Recognition of an apicomplexan proteasome beta subunit by a minibinder

A tryptophan on a strand of an apicomplexan proteasome beta subunit offers its broad indole ring to a binding partner. The site around it takes in that strand, its neighbours and several helices. The partner here is an 84-residue minibinder, mutated in successive designs, each built on and compared with the best so far, called the reference. All structures and effects on binding are computed, not measured.

Target: MSRRYDTKTTTFSQEGRLYQVEYALEAINNANLTVGLLCDLGVVLAADKPISTPLLDPGKINEKLYKLDSHMFCAVAGLTADATVLINTCKLYAQRHRYAYGEPQDVEQHVVQICNLKQSYTQFGGLRPFGVSFLFAGWDSHLGFQLYHTDPSGNYSGWKATAIGHNSQPAQSMLRQEWKEGMNLDEALYLAVKVLTKSMDSTMPKADKIEVGMLWRGPNGDGEPTVEMVSESRVAEILSKLTDEAAAKAVESGHSI

Starting binder: DDDELALVREAAFNAYLSLVYLASRGIGLSDPLRERMRYNGYEIFLDEDGDAMLRIGDRTYDIEDYVDDDDLERMERFARRRRR

This is the structural model for those sequences.
Amino acid sequence: MSRRYDTKTTTFSQEGRLYQVEYALEAINNANLTVGLLCDLGVVLAADKPISTPLLDPGKINEKLYKLDSHMFCAVAGLTADATVLINTCKLYAQRHRYAYGEPQDVEQHVVQICNLKQSYTQFGGLRPFGVSFLFAGWDSHLGFQLYHTDPSGNYSGWKATAIGHNSQPAQSMLRQEWKEGMNLDEALYLAVKVLTKSMDSTMPKADKIEVGMLWRGPNGDGEPTVEMVSESRVAEILSKLTDEAAAKAVESGHSI
Amino acid sequence: DDDELALVREAAFNAYLSLVYLASRGIGLSDPLRERMRYNGYEIFLDEDGDAMLRIGDRTYDIEDYVDDDDLERMERFARRRRR
């Protein structure tokens, strides 16, 4: 039927939509920090775990790392209810692709599919944007290991390394300085934890305060892609190395912090 | 036509909002760690002069030319608040 009773509401729609997206981005910027690093041998996601006082704001406490398929996992920042919906949808899309085509979904195709869903919520009246950003880590035979960031409006970017959440600005600066082409997976794990912990505060956190995952293709780099959550004991070892490095630098430079 | 211009303005609005979000986090448009950026399949990139551009089909658009000045100002004010 005719749109005769449609007003020139695009101005009101744009203003209201801008406010809704700004609200979503604020929720994301206040979320616990997550860092992602791509290297030739895998992808690492390292995240600051949710607040230990869950009653403070239980609707904004985020689970951080989620396996989507054998070859894909993600980190989320933003509103918990929205994250749950989108993560379940991500898993569904990955499984539908496997069912229909007998193969794992290419990573960028998956990201585009999720971005299209997010765009539909920002472009149609009566809906609000999903208040979630993602870091997607994946592997496929076309592009190898990949790291993507998505925002609430449905934009996505490919990254060698990036961060989302609170204090992501100093985290990104550190990644820019220290990320190098040709890093192995142990170096990427060390750097991811280093950037995460230095961006959270100057005090070294305990291993149970961070969550680290990796996507890799086994020791020789030629196996099936596998998502693996790094054990607390391995995280503790990395934190111990960081503490030793900090102590060594303090002695060398004479600083007593 | 007017429908095509509306599409370009919609894409530019969302692209600019994403760039402002990145800037609020201290991530420049030329960050060497970023490989690609897209909206709805349309490429977002920096031209030779450092201007943020949107490619749709065979045409390239300067993003800031297609976002209302009031929206640009509000988005940039939001970005400044988040840096603090």

The first design has lysine in place of Leu33, a binder loop residue nestled among the target's Trp159, Lys160, Ala161, Leu175, Arg176 and Trp179. Predicted binding is greatly reduced. No reliable bound arrangement emerges, probably because this largely hydrophobic pocket accommodates a charge poorly.

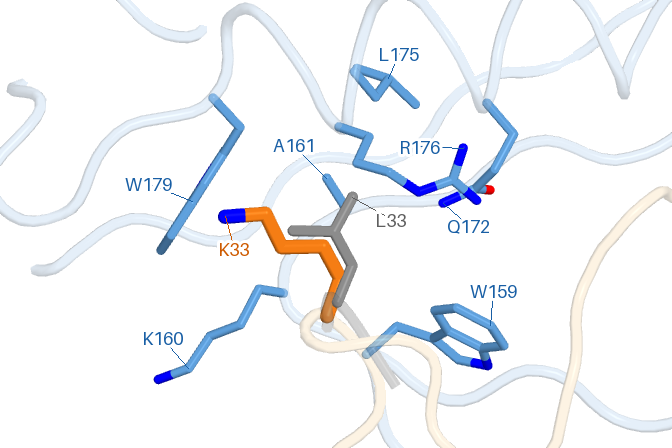
Lysine in place of Leu33 near the target's Trp159, Leu175 and Trp179, with the old side chain gray, the new one orange and target residues blue. The close-ups each come from a single predicted structure, whose polar contacts are dashed; the text goes by what most predictions agree on, which may be fewer bonds.

Next come valine in place of Ile27, which rests on the target's Trp159 and Gln172, and isoleucine in place of Glu35, which pairs its backbone with the target's Gly158 and touches Lys160. Predicted binding improves, and both mutations enter the reference. Val27 keeps the old contacts, while Ile35 adds packing against the target's Gly158 and Trp159. A branched hydrophobic side chain plausibly suits this strand, though either mutation could be responsible.

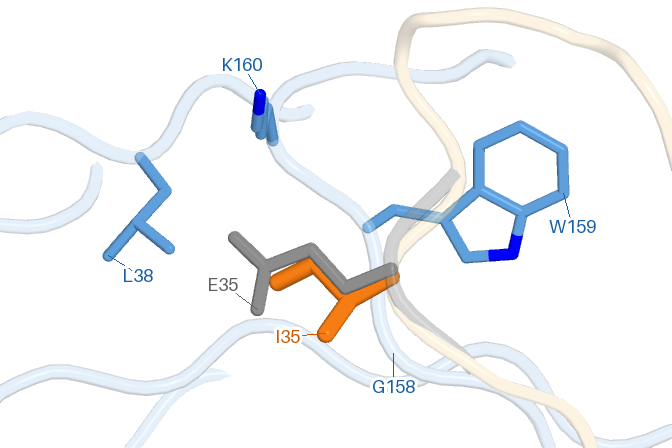
Isoleucine in place of Glu35, beside the target's Gly158, Trp159 and Lys160.

Leucine in place of Glu10, the salt-bridge partner of the target's Arg17, is combined with valine in place of Ile44, which grazes the target's Asn155, and glutamate in place of Asp68, which has no lasting contact. The result is reduced predicted binding. Leu10 lies against the target's Gln123, Val44 loses touch and Glu68 brushes its Gln14. The lost salt bridge is a likely cost.

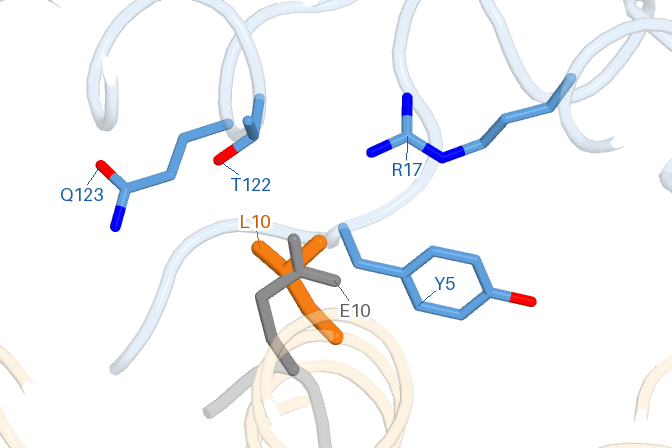
Leucine in place of Glu10, near the target's Arg17 and Gln123.

The following design has leucine in place of Arg34, a loop residue lying on the target's Ser157 and Trp159. Predicted binding is improved, and this becomes the reference. Leu34 touches only the tryptophan, which the binder's Leu22 now also reaches. A compact nonpolar group may cover the indole better than a long charged one.

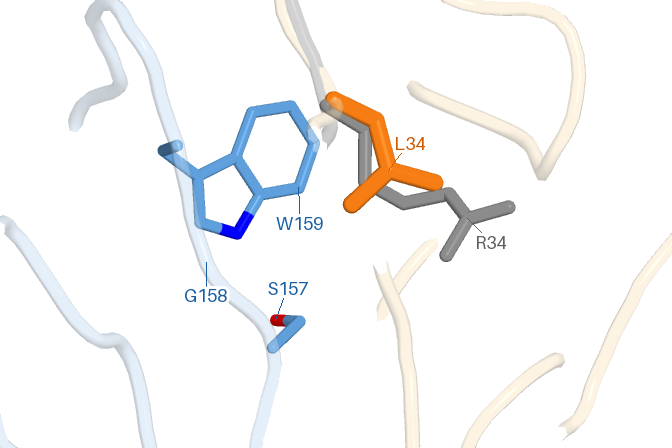
Leucine in place of Arg34, by the target's Ser157 and Trp159.

In the binder's second helix, tyrosine goes in place of Arg82, which only skims the target's Asn29 and Gln169. Predicted binding is essentially unchanged, so the arginine stays. Tyr82 meets the asparagine and forms a backbone-mediated hydrogen bond with the glutamine, apparently to little advantage.

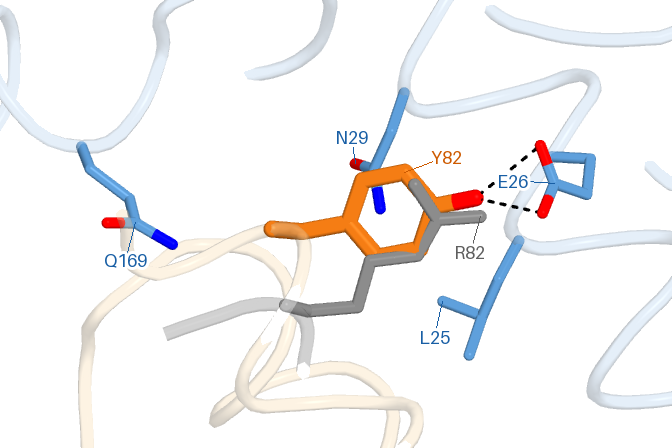
Tyrosine in place of Arg82, near the target's Asn29 and Gln169.

Another design has aspartate in place of Ser30, proline in place of Ala52 and aspartate in place of Glu76, all positions without steady target contact. Predicted binding holds about level, and none is kept. The new residues likewise stay clear of the target, which probably explains the indifference.

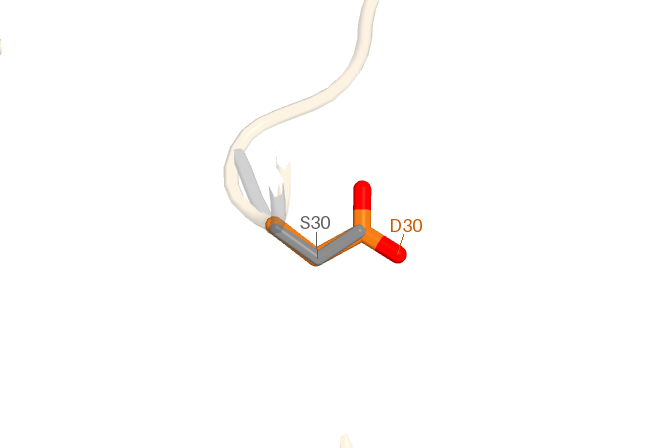
Aspartate in place of Ser30, with no target residue close enough to draw.

Phenylalanine in place of Tyr21, which contacts the target's Val21, Leu25, Asp151 and Pro152, accompanies proline in place of Asp31, which lies on the target's Trp159 and forms a salt bridge with its Arg176. Predicted binding falls sharply. Phe21 retains only the target's Leu25, and Pro31 disengages. Both the phenolic hydroxyl and the carboxylate may matter, but their shares cannot be separated.

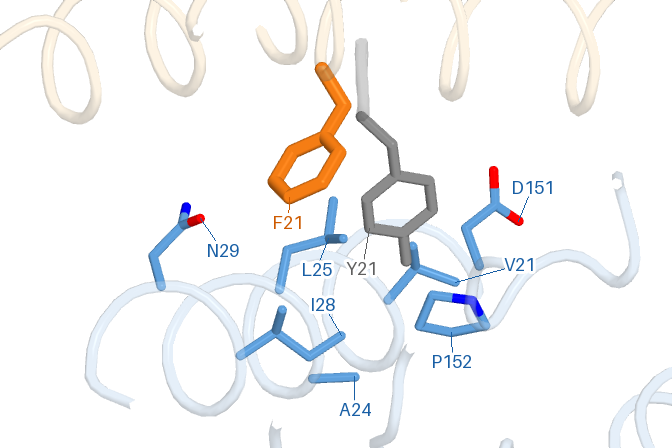
Phenylalanine in place of Tyr21, among the target's Val21, Leu25, Asp151 and Pro152.

The next mutations are aspartate in place of Leu22, which touches the target's Trp159; glutamate in place of Arg36, which hydrogen bonds to the target's Tyr148 and pairs with its Gly158 backbone; and again tyrosine in place of Arg82, at the fringe of the target's Asn29 and Gln169. Predicted binding improves, and all three are carried forward. Tyr82 now also reaches the target's Leu25, and the binder's Ser24 hydrogen bonds to the target's Asn29. Yet Asp22 and Glu36 sit near like charges, the target's Asp151 and Glu108, and tyrosine alone made little difference. The contacts do not explain this gain.

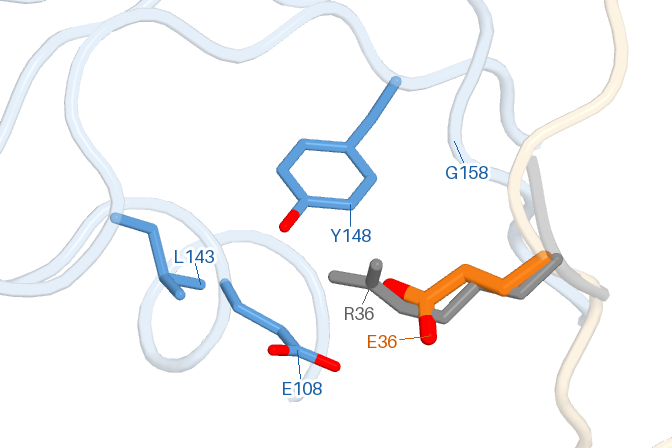
Glutamate in place of Arg36, near the target's Glu108, Tyr148 and Gly158.

Methionine in place of Ala15, which brushes the target's Asn155, joins tyrosine in place of Leu34, on the target's Trp159, and methionine in place of Phe78, on the target's Leu18, Val21, Glu22 and Leu25. Here predicted binding is reduced. Met15 packs against the asparagine, Tyr34 adds the target's Ser157, and Met78 loses the valine. The added bulk may fit poorly, but no single cause stands out.

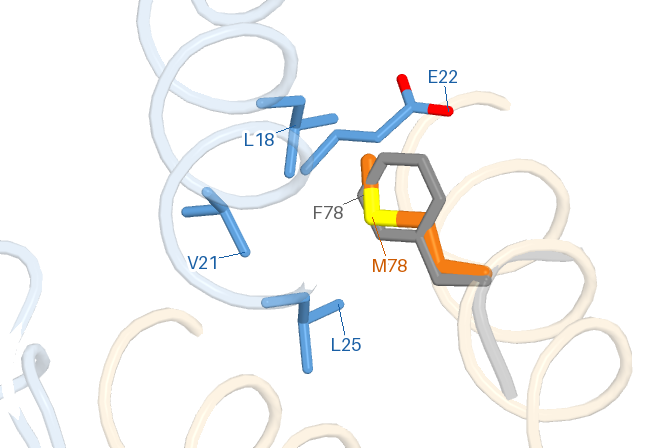
Methionine in place of Phe78, facing the target's Leu18, Val21, Glu22 and Leu25.

In the binder's first helix, leucine goes in place of Ser18, which hydrogen bonds to the target's Asp151 and touches its Asn155. A large reduction in predicted binding follows. Leu18 touches both but cannot make the bond, and the binder's Tyr21 loses the target's Asp151 and Pro152. The position seems to need a small polar side chain.

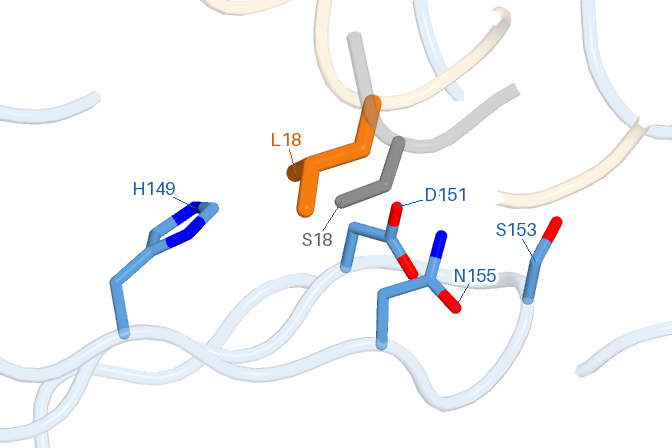
Leucine in place of Ser18, beside the target's Asp151 and Asn155.

Asparagine in place of Gly26, whose backbone bonds to the target's Arg176, comes with valine in place of Ile35, on the target's Trp159 strand, and serine in place of Arg74, which forms a salt bridge with the target's Glu15 and touches its Leu18. Predicted binding is reduced. Asn26 adds a hydrogen bond to the target's Ser173 and Val35 keeps the same partners, but Ser74 gives up the salt bridge. That loss, or a disturbed loop around position 26, could be responsible.

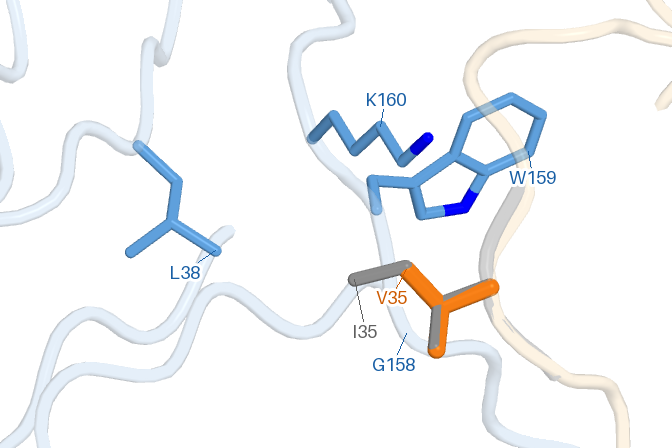
Valine in place of Ile35, beside the target's Gly158, Trp159 and Lys160.

Isoleucine in place of Phe78, which spans the target's helix from Leu18 to Leu25, is paired with arginine in place of Tyr82, which contacts the target's Leu25, Asn29 and Gln169. Predicted binding barely moves, and the reference stands. Ile78 keeps only the target's Glu22, while Arg82 forms a salt bridge with its Glu26, perhaps offsetting the lost packing.

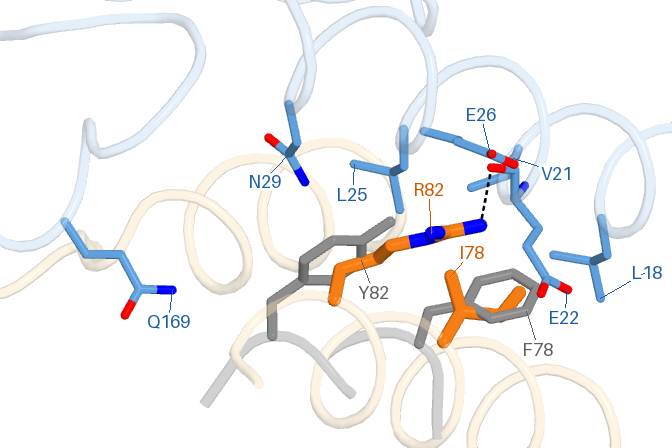
Isoleucine in place of Phe78 and arginine in place of Tyr82, near the target's Glu22, Leu25 and Glu26.

Alanine then goes in place of Val20, which just reaches the target's Leu25. Predicted binding is about the same, and the valine is retained. Ala20 makes no steady contact, suggesting that the original touch contributes little.

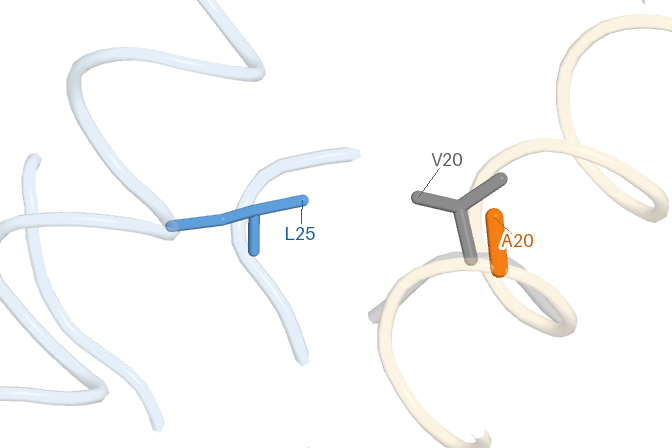
Alanine in place of Val20, near the target's Leu25.

Glycine in place of Val27, on the target's Trp159 and Gln172, is tried with proline in place of Leu33, in the pocket between the target's Trp159 and Trp179, and arginine in place of Tyr82, by the target's Leu25 and Asn29. Predicted binding is greatly reduced. The complex cannot be modelled with confidence. Proline lacks both leucine's reach and the amide hydrogen for backbone pairing, a plausible cause, though glycine also strips away packing.

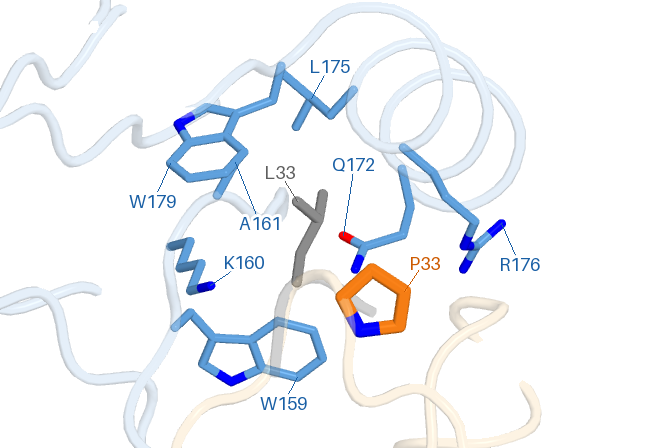
Proline in place of Leu33, among the target's Trp159, Lys160, Leu175 and Trp179.

Glutamine in place of Ser18, the partner of the target's Asp151, accompanies valine in place of Arg25, which hydrogen bonds to the target's His149, Thr162 and Ala163 backbone. Predicted binding drops steeply. Val25 makes none of these bonds. Gln18, although polar, also fails to bond to the aspartate, and the binder's Tyr21 loses the same contacts as with Leu18, suggesting that size matters at position 18.

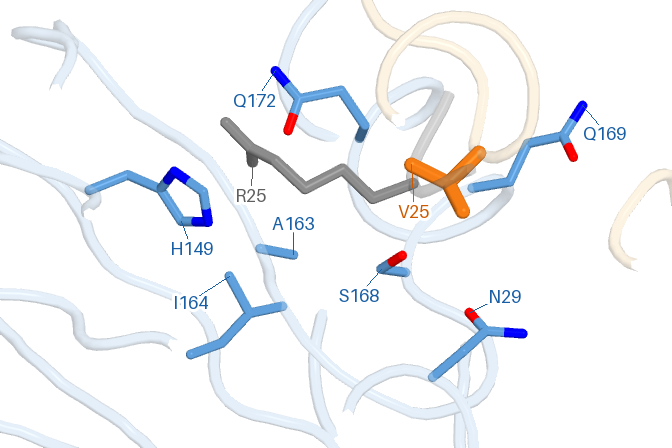
Valine in place of Arg25, near the target's His149, Ala163, Ser168 and Gln169.

Glutamine in place of Arg25, within that same hydrogen-bond network, is combined with valine in place of Ile35 and tyrosine in place of Glu36, both paired with the target's Gly158 backbone. Predicted binding is much reduced. No dependable complex is obtained, so contacts offer no explanation, although glutamine, like valine, lacks arginine's reach and charge.

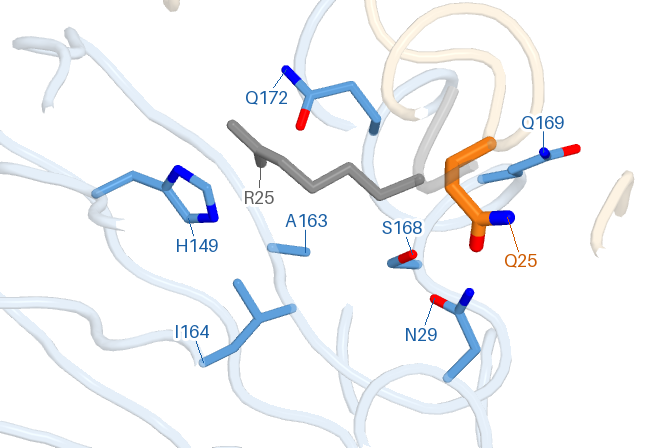
Glutamine in place of Arg25, laid onto the earlier design's pose near the target's His149 and Ala163.

The best design overall carries Asp22, Val27, Leu34, Ile35, Glu36 and Tyr82. Its interface is confidently modelled, and its predicted binding is greatly improved over the start.

Final binder: DDDELALVREAAFNAYLSLVYDASRGVGLSDPLLIEMRYNGYEIFLDEDGDAMLRIGDRTYDIEDYVDDDDLERMERFARRYRR

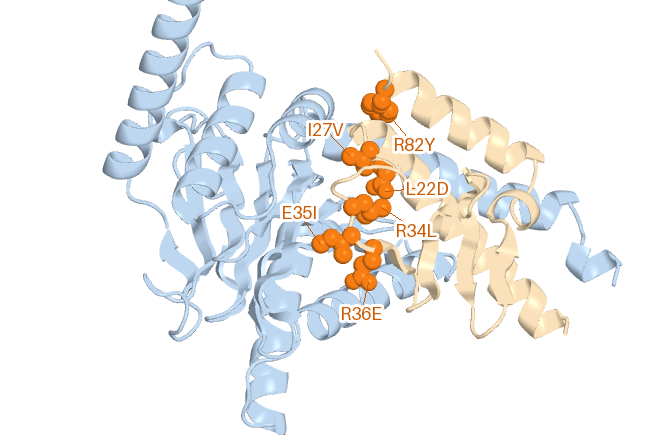
The final complex, with the target pale blue, the binder pale orange and side chains that differ from the start as orange spheres.

The predictions favor a binder that pairs a strand with the target's Tyr156 to Lys160 and surrounds its Trp159 with aliphatic side chains: leucine at binder positions 33 and 34, probably supported by Val27 and Ile35. They also favor a small hydrogen-bonding serine at 18, facing the target's Asp151. Evidence from combined mutations supports keeping the binder's Tyr21 and Arg25, and the salt bridges from its Glu10, Asp31 and Arg74 to the target's Arg17, Arg176 and Glu15. Binder positions 20 and 82 appear tolerant. The changes to avoid are charge or proline at 33, bulk at 18 and, probably, a shorter neutral side chain at 25.